# Reading a Polar Interface: A Minibinder on a Yeast-Family Protein

The target is ZYRO0G01672p, a protein from the yeast family Saccharomycetaceae; the chain used here may be one domain of it. The binder is a 63-residue minibinder. All structures here are computed, and so is the direction of every binding change; no measurement has confirmed them.

Target sequence: MGSSHHHHHHSSGAIIPPWIHVPDHSRFFVIKSSSLEHVKKSFYNGIWSSTFYGNKRLSEAYESLPQGAKIYLLFSVNASGRFCGVAEMSSNLREDLDTSIWGDNSRYRHAFKVRWIVVRDVHNRSLKQFLIPANDMKPVTNSRDTQEIPATISKSILKLFKYEQSEVQSFLDDDYS

Starting design: MTKEEFYAQFKASGHKNPLEYKEAYVDGLYKSGMPEELAADFDDEFMDALNEYYDDDDDDDDD

Co-folded model of the target and the binder:
Amino acid sequence: MGSSHHHHHHSSGAIIPPWIHVPDHSRFFVIKSSSLEHVKKSFYNGIWSSTFYGNKRLSEAYESLPQGAKIYLLFSVNASGRFCGVAEMSSNLREDLDTSIWGDNSRYRHAFKVRWIVVRDVHNRSLKQFLIPANDMKPVTNSRDTQEIPATISKSILKLFKYEQSEVQSFLDDDYS
Amino acid sequence: MTKEEFYAQFKASGHKNPLEYKEAYVDGLYKSGMPEELAADFDDEFMDALNEYYDDDDDDDDD
Repeated sequence: MGSSHHHHHHSSGAIIPPWIHVPDHSRFFVIKSSSLEHVKKSFYNGIWSSTFYGNKRLSEAYESLPQGAKIYLLFSVNASGRFCGVAEMSSNLREDLDTSIWGDNSRYRHAFKVRWIVVRDVHNRSLKQFLIPANDMKPVTNSRDTQEIPATISKSILKLFKYEQSEVQSFLDDDYS
Repeated sequence: MTKEEFYAQFKASGHKNPLEYKEAYVDGLYKSGMPEELAADFDDEFMDALNEYYDDDDDDDDD
């Protein structure tokens, strides 16, 4: 009886950090995107942009942060049935970032820097128990873009991003669809 | 635009689903030079209609 070394047929590109420290008074928001391609470009380029009103809401939250607190963004692509990662909003809204990564149109004029922390899928069926009081007690999976999530709920969700044992998939996988 | 008008236009458009149609429509608003804040109003209005249509929870797809 001998053990053998295993090679995977494909590589998992997931990013799951060993530690996520959440400073006191940090705030958490859902990000909804209609395009997986846009989310991938955010990962590679370190920027994001929502709609005019979403950007305004996030900018006001950023400006209101106590010293040391952070804003975390939990990403889901519309109609995908999953959340796909977590990033920190690492700058306020600005006009000097290269939004042409999302195309030549004028749709994305303002953006902010992000630092991606987690890249892995968490399916909606694992998240439906988390109800948002400010959204009529609807599940976090029913959130609109830039829905704020209470910090206690968000910390529980981050544990799933870290410890969920279902098959780990991510948009960084070679065979991701 | 009303929700019914939107879905009639979607059905005529040849797009495979109304989210794809909405994204193309909104992109066209920006390309036409519509102010960002006004285009965002239309996007929100369309997403409200889509939420109502889809019942917007995707967990049935995880069988």

The starting design lays its second and third helices against the target. From helix 2, Leu19 rests on target Asn78, Glu23 hydrogen-bonds to Ser34 and pairs with Arg107, Asp27 also pairs with Arg107, and Tyr30 covers Ser106 and Arg107. Lys22 sits close to Arg107, like charge facing like. From helix 3, Glu36 and Glu37 lie on Phe52, Ala40 and Asp41 meet Tyr53, Asp43 pairs with Arg107, and Asp44 and Asp48 pair with Arg144. The chain ends in a run of aspartates, of which Asp58 touches Ala79 and Asp62 pairs with Arg125.

## 1. Asp58Asn

The first mutation is Asp58Asn, in the acidic tail of helix 3. The aspartate lies against target Ala79.

By the calculation, the variant is level with the starting design, which remains the best design so far. Asn58 makes no lasting contact, and Asp27 loses its salt bridge with Arg107. The touch on Ala79 was probably minor, since a small nonpolar residue offers a charge no partner.

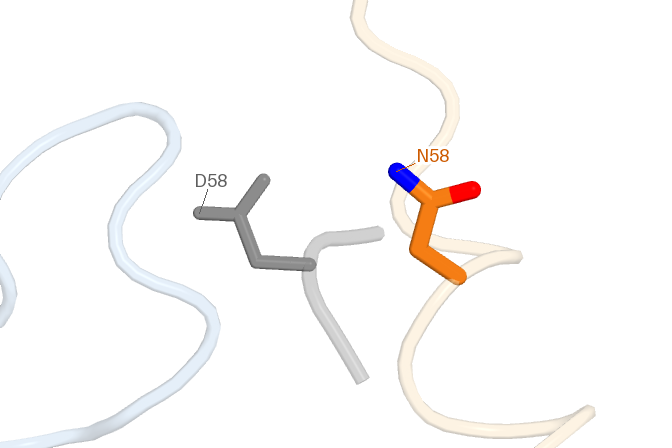
Asp58Asn, with the old side chain in gray, the new one in orange and the old binder laid onto the new pose; target residues would be blue, but none is close enough to be drawn. Each close-up shows one of several predicted models, with close polar atoms joined by dashes; only those that persist from model to model count as bonds in the text.

## 2. Glu36Leu/Asp44Asn

This step changes two helix 3 residues. Glu36 lies on Phe52, while Asp44 forms a salt bridge with Arg144.

The pair is disfavored by the calculation, and the starting design is kept. The variant's placement is too uncertain for its new contacts to be read. Losing the negative charge opposite Arg144 may contribute, but the two mutations are not separated.

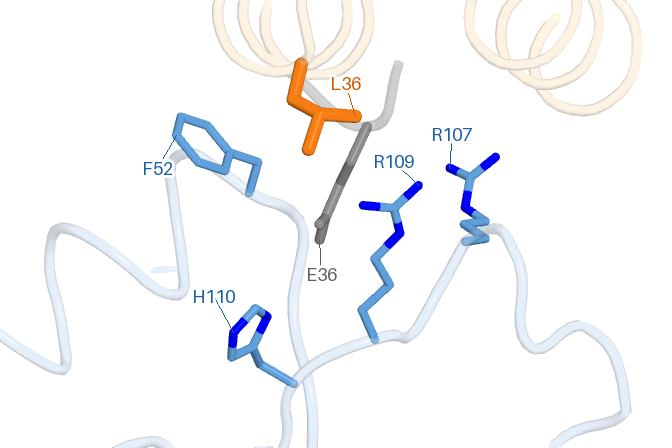
Glu36Leu, shown with target residues Phe52, Arg107, Arg109 and His110.

## 3. Asp27Lys/Tyr30Phe/Glu36Lys/Glu37Pro

Four mutations arrive together. On helix 2, Asp27 pairs with Arg107 and Tyr30 covers Ser106 and Arg107; on helix 3, Glu36 and Glu37 rest on Phe52.

The combination comes out behind in the prediction, so nothing is carried forward. Again the model does not settle on a dependable placement. Asp27Lys puts a positive charge where one faced Arg107, a likely source of repulsion, though the blame cannot be assigned to any single change.

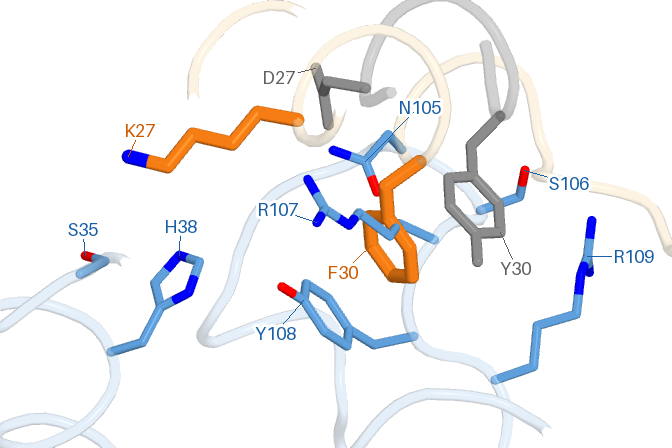
Tyr30Phe and Asp27Lys laid onto the earlier design's pose, near target residues Ser106, Arg107 and Tyr108.

## 4. Glu37Pro

Here Glu37Pro is tried alone. The glutamate, on helix 3, lies against Phe52.

The score separates the two designs hardly at all, and the starting design stays in place. Pro37 still rests on Phe52. A nonpolar ring can plausibly keep company with an aromatic one as well as the glutamate did.

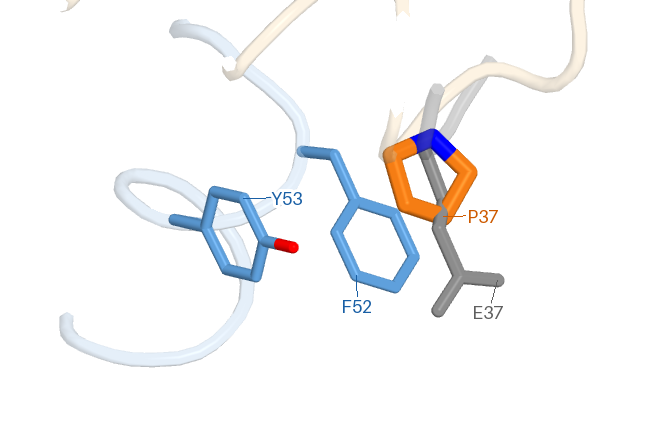
Glu37Pro beside target residues Phe52 and Tyr53.

## 5. Asp58Met

Position 58 returns, now as Asp58Met. As before, the aspartate touches Ala79.

The variant is predicted to bind about as well as the starting design, which is retained. Met58 finds no lasting contact either. With a polar and a greasy replacement both neutral, this position seems to carry little of the interface.

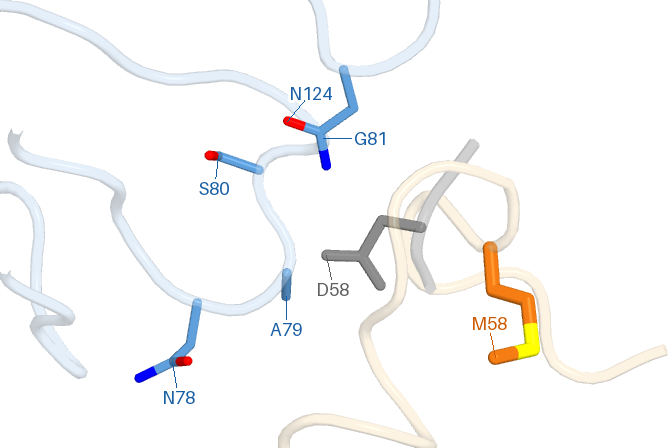
Asp58Met in the region of target residues Asn78, Ala79 and Asn124.

## 6. Leu19Val/Asp41Thr/Asp57Ser/Asp59Ser

Leu19, on helix 2, rests on Asn78. On helix 3, Asp41 hydrogen-bonds to Tyr53, Asp57 has no lasting contact, and Asp59 lightly touches Lys128.

This combination is superior by the score, and all four mutations enter the best design so far. The binder shifts on the target. Val19 now meets Ser34, Thr41 only grazes Tyr53, and neither new serine makes a lasting contact. Elsewhere, Lys22 gains a hydrogen bond to Ser34, Asp43 reaches Thr51 and Met47 reaches Lys32, while Asp44 loses its salt bridge with Arg144. The contacts do not show which mutation matters.

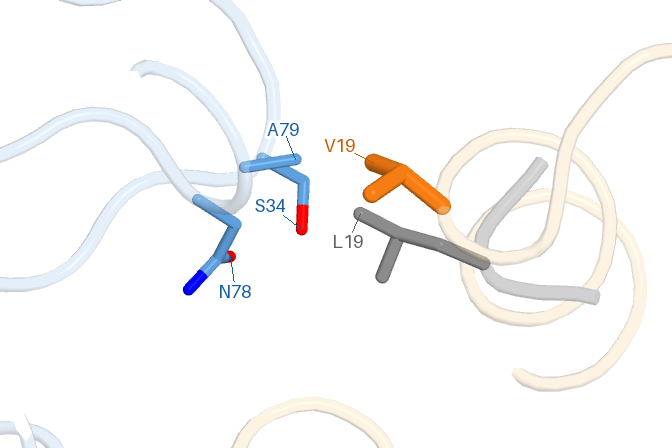
Leu19Val, with target residues Ser34, Asn78 and Ala79.

## 7. Glu23Ala/Asp27Ser/Asp44Ile/Asn51Asp

Glu23 hydrogen-bonds to Ser34 and pairs with Arg107, which Asp27 also engages. Asp44 has light contact with Thr51, Tyr53 and Arg144. Asn51 lies on Asn142 and hydrogen-bonds to the backbone of Ser143.

The set is predicted to diminish binding by a wide margin; the best design so far is unchanged. No reliable placement emerges. Two acidic partners of Arg107 vanish at once, which plausibly hurts, but the four effects cannot be told apart.

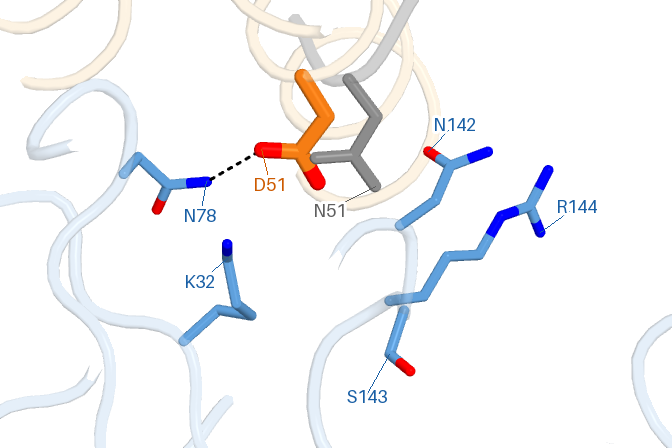
Asn51Asp near target residues Lys32, Asn78, Asn142, Ser143 and Arg144.

## 8. Asp55Ser

Asp55, late in helix 3, has only slight contact with Asn142. The mutation is Asp55Ser.

The prediction calls it a tie, and Asp55 is kept. Ser55 does form a hydrogen bond to Asn142, and Leu50 now meets Asn78. Why these additions bring no predicted gain is not evident from the contacts.

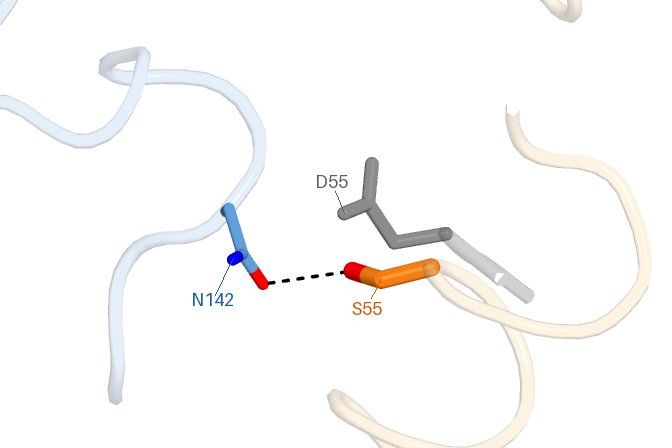
Asp55Ser and target residue Asn142.

## 9. Met47Gln

Met47, in the middle of helix 3, lies across Lys32, Asn78 and Arg144. Met47Gln exchanges its greasy side chain for a polar one of similar length.

The change is strongly favored by the calculation and joins the best design so far. Gln47 keeps its contact with Lys32 and Arg144 and hydrogen-bonds to Asn78. Val19 also meets Asn78, and Asn51 gains a hydrogen bond to the backbone of Asn142, although Asp43 loses its salt bridge with Arg107. An amide probably suits these polar neighbors better than a thioether.

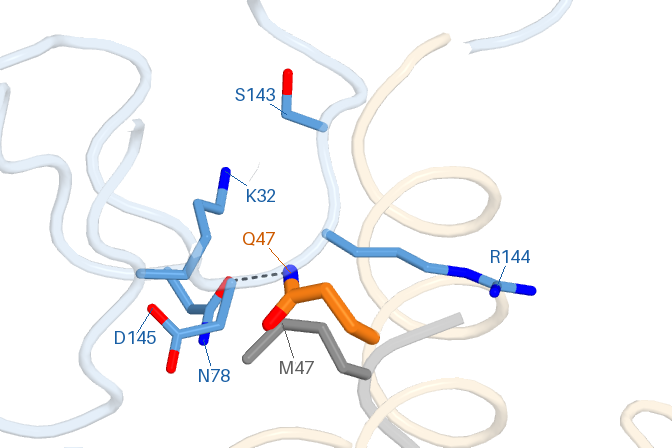
Met47Gln among target residues Lys32, Asn78, Ser143, Arg144 and Asp145.

## 10. Val19Leu/Lys22Phe/Pro35Asp/Phe46Leu

Val19 touches Ser34 and Asn78. Lys22 hydrogen-bonds to Ser34 while sitting near Arg107. Pro35, in a loop, and Phe46, on helix 3, have no lasting target contact.

The quartet falls far behind in the prediction, and the best design so far stands. Its placement cannot be trusted in detail. Phenylalanine cannot replace the lysine's hydrogen bond to Ser34, one possible cost among four entangled changes.

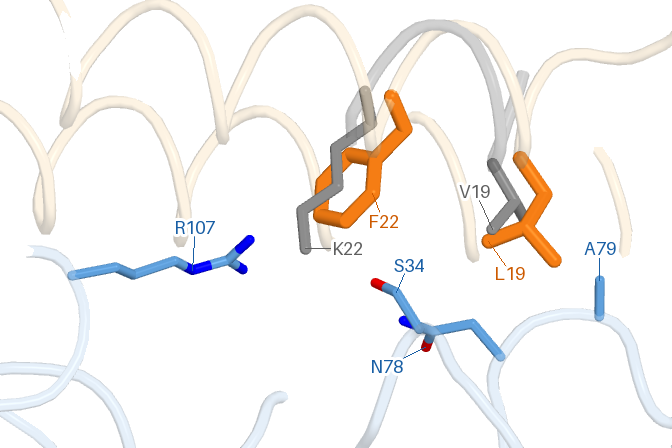
Val19Leu and Lys22Phe, with target residues Ser34, Asn78, Ala79 and Arg107.

## 11. Asp44Tyr/Asp55Phe

Asp44 now forms a salt bridge with Arg144, and Asp55 lies on Asn142. Both become aromatic.

The double mutant is inferior by the score and is set aside. Tyr44 still covers Arg144 and hydrogen-bonds to it, Phe55 has only light contact with Pro139 and Asn142, and Asp43 regains its salt bridge with Arg107. The lost charge pair at Arg144 may outweigh what is gained, but the two mutations were not tested apart.

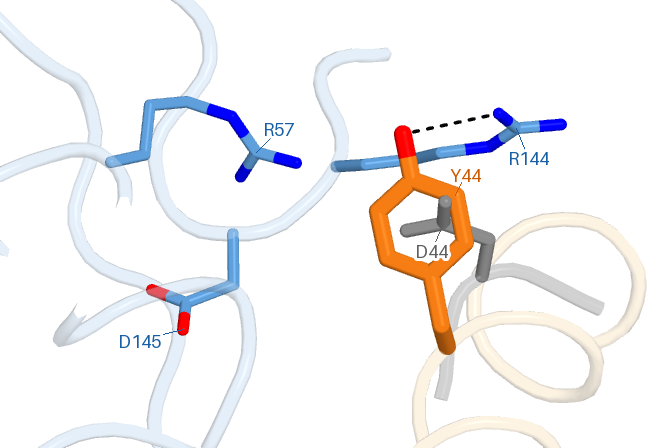
Asp44Tyr, with target residues Arg57, Arg144 and Asp145.

## 12. Ala40Ser/Glu52Asp

Ala40, on helix 3, rests on Tyr53. Glu52, farther along, has no lasting contact.

Together, the mutations are predicted to boost binding, and both are carried forward. Ser40 hydrogen-bonds to Thr51 and to the backbone of Tyr53, and touches Phe52 as well as Tyr53. Asp52 lightly meets Asn142. Glu37 gains a hydrogen bond to Tyr53, and Asn51 one to Asn142. The serine's hydroxyl offers hydrogen bonding that alanine lacks, a likely but unisolated contribution.

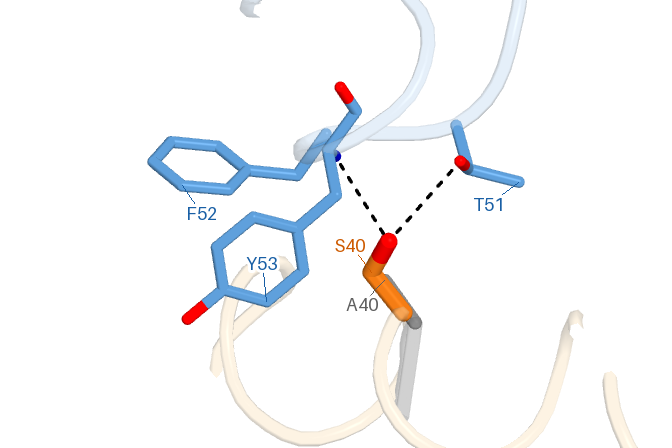
Ala40Ser beside target residues Thr51, Phe52 and Tyr53.

## 13. Glu23Asn/Val26Ser/Tyr30Phe/Ser59Arg

Three changes fall on helix 2: Glu23 bonds to Ser34 and pairs with Arg107, while Val26 and Tyr30 lie on Arg107. Ser59, in the tail, has no lasting contact.

The prediction places this variant behind, and the best design so far holds. Asn23 and Ser26 keep only faint contact with Ser34 and Arg107, respectively. Phe30 spreads over Asp104, Ser106 and Arg107; Arg59 finds no lasting partner. Asp43 gains a hydrogen bond to Thr51, but Lys22 loses its bond to Ser34. Removing the charge that faces Arg107 may be costly, though four changes are mixed here.

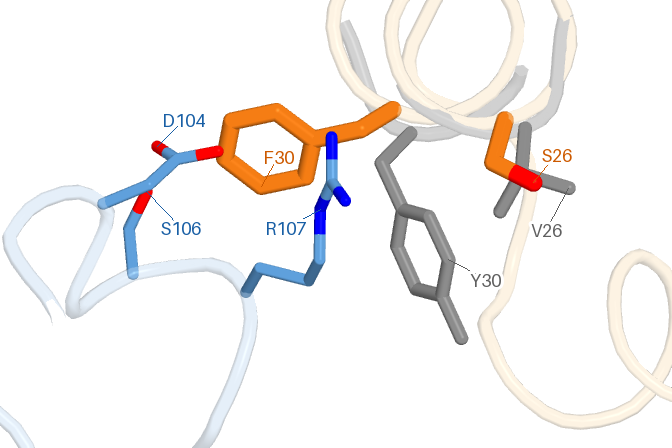
Tyr30Phe and Val26Ser, with target residues Asp104, Ser106 and Arg107.

## 14. Asn51Leu/Asp62Glu

Asn51 hydrogen-bonds to Lys32, Asn142 and the backbone of Ser143. Asp62, near the chain end, has no lasting contact.

The pair is disfavored by the calculation, so Asn51 and Asp62 remain. Leu51 lies on Asn142, Ser143 and Arg144 but cannot hydrogen-bond through its side chain, the likely weakness. Glu62 stays without a lasting contact. Gln47 moves from Lys32 and Asn78 toward Asp145, and Asp43 pairs with Arg107.

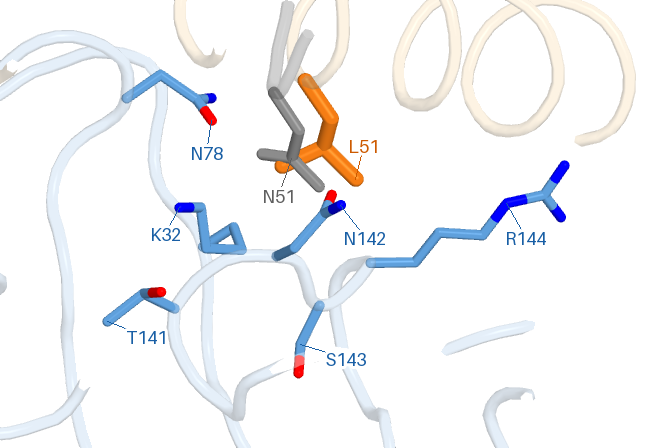
Asn51Leu near target residues Lys32, Asn78, Asn142, Ser143 and Arg144.

## 15. Asn51Ala

Now position 51 is changed alone, from the same asparagine and its hydrogen bonds to Lys32, Asn142 and the backbone of Ser143.

Asn51Ala is predicted to weaken binding greatly, and the asparagine is kept. Ala51 still touches Asn142, with a hydrogen bond from its own backbone, but the side-chain bonds are gone. Gln47 also loses Lys32 and Asn78, and Asp44 loses Arg144. The missing amide is the probable cause.

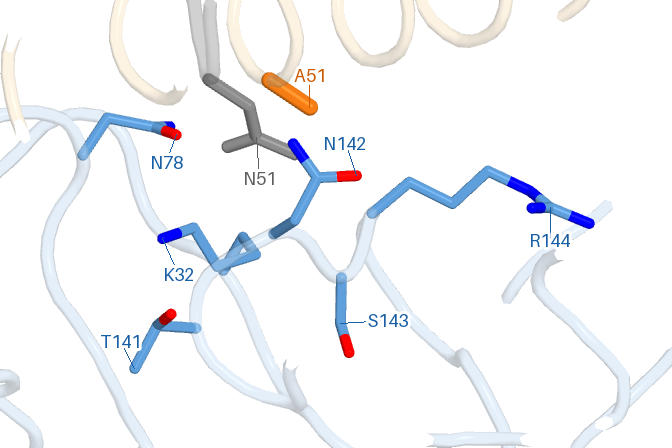
Asn51Ala near target residues Lys32, Asn78, Asn142, Ser143 and Arg144.

## 16. Glu23Trp

Glu23, bonded to Ser34 and paired with Arg107, becomes a large aromatic residue on its own.

Glu23Trp comes out behind in the prediction and is not adopted. Trp23 covers His38, Arg107 and Tyr108, while Lys22 loses its hydrogen bond to Ser34. Broad aromatic contact apparently does not repay the lost salt bridge.

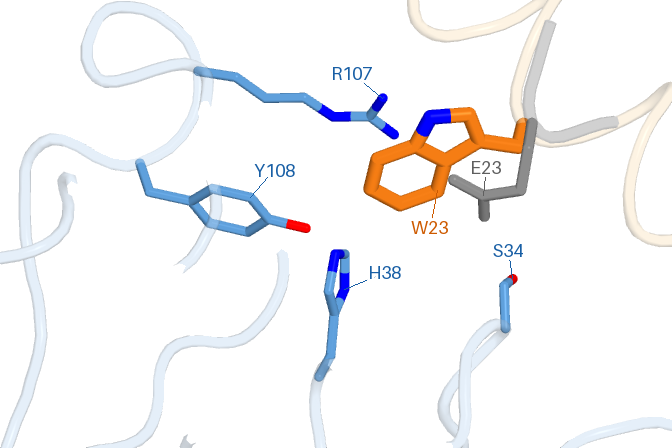
Glu23Trp with target residues Ser34, His38, Arg107 and Tyr108.

## 17. Tyr30Lys/Glu37Ile/Asp44Pro/Gln47Asp

Tyr30 lies on Arg107; Glu37 touches Phe52 and hydrogen-bonds to Tyr53; Asp44 rests on Arg144; Gln47 contacts Lys32 and Arg144 and hydrogen-bonds to Asn78.

The score puts this variant far below the best design so far, which is retained. Its placement is unreliable. Tyr30Lys brings a positive charge toward Arg107, a plausible penalty, but no mutation can be singled out.

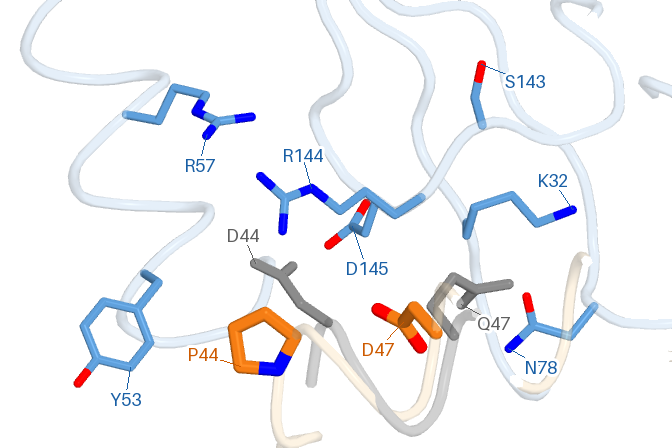
Gln47Asp and Asp44Pro, with target residues Lys32, Tyr53, Asn78 and Arg144.

## 18. Glu23Ser

Position 23 is tested alone once more, with the small, uncharged serine replacing the glutamate that engages Ser34 and Arg107.

Glu23Ser is inferior by the score, and Glu23 stays. Ser23 only brushes Ser34. Lys22 loses its hydrogen bond to Ser34, and Val26 its contact with Arg107. Serine has no charge to offer the arginine, which probably explains much of the loss.

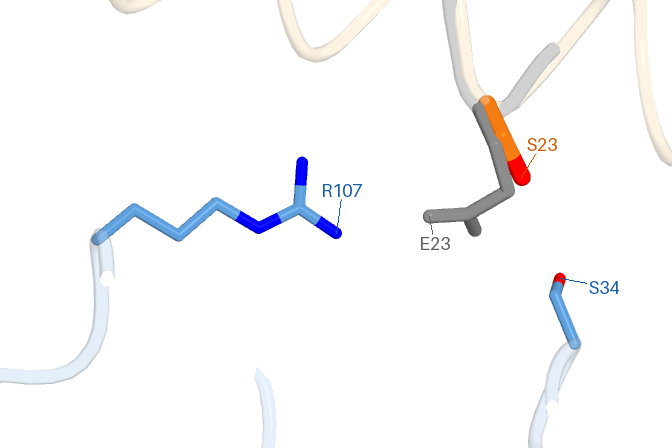
Glu23Ser with target residues Ser34 and Arg107.

## The final design

The best design overall is the one reached with Ala40Ser/Glu52Asp. It also carries Leu19Val, Asp41Thr, Met47Gln, Asp57Ser and Asp59Ser, and is predicted to bind far better than the starting design.

Final design: MTKEEFYAQFKASGHKNPVEYKEAYVDGLYKSGMPEELASTFDDEFQDALNDYYDDSDSDDDD

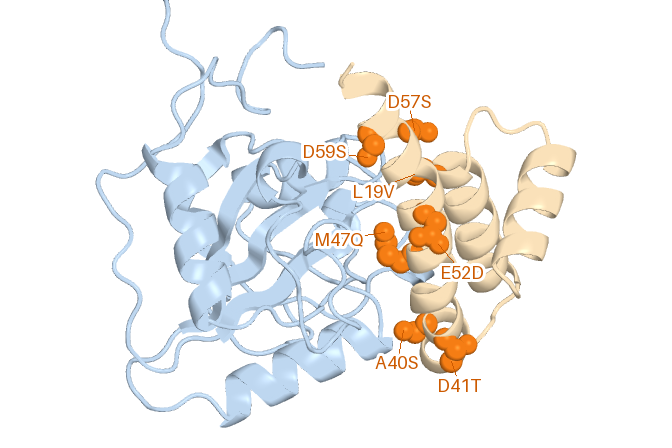
The whole final complex, with the target in pale blue, the binder in pale orange and the side chains that differ from the start as orange spheres.

## What this target wants from a binder

The predictions favor a polar, well-matched surface. Position 23 calls for an acid that can reach both Ser34 and Arg107: serine and tryptophan each lose when tried alone. Position 51 calls for asparagine, whose side chain bonds around Lys32, Asn142 and Ser143; alanine alone loses heavily, and leucine fares worse in a pair. At position 47, glutamine is strongly preferred to methionine beside Lys32, Asn78 and Arg144.

Other lessons are more tentative. Serine at 40 suits the Thr51 to Tyr53 stretch, but it arrived with Glu52Asp. An acid at 44, near Arg144, looks worth keeping, though its replacements were tested only in combinations. Position 37 accepted proline in the starting design, before its glutamate gained the bond to Tyr53. Position 58 tolerates change and seems a poor place to seek gains.

What to avoid is trading a hydrogen bond or salt bridge for greasy bulk, as at 23 and 51, and bringing extra positive charge toward Arg107, a caution that rests on mixed variants and general chemistry.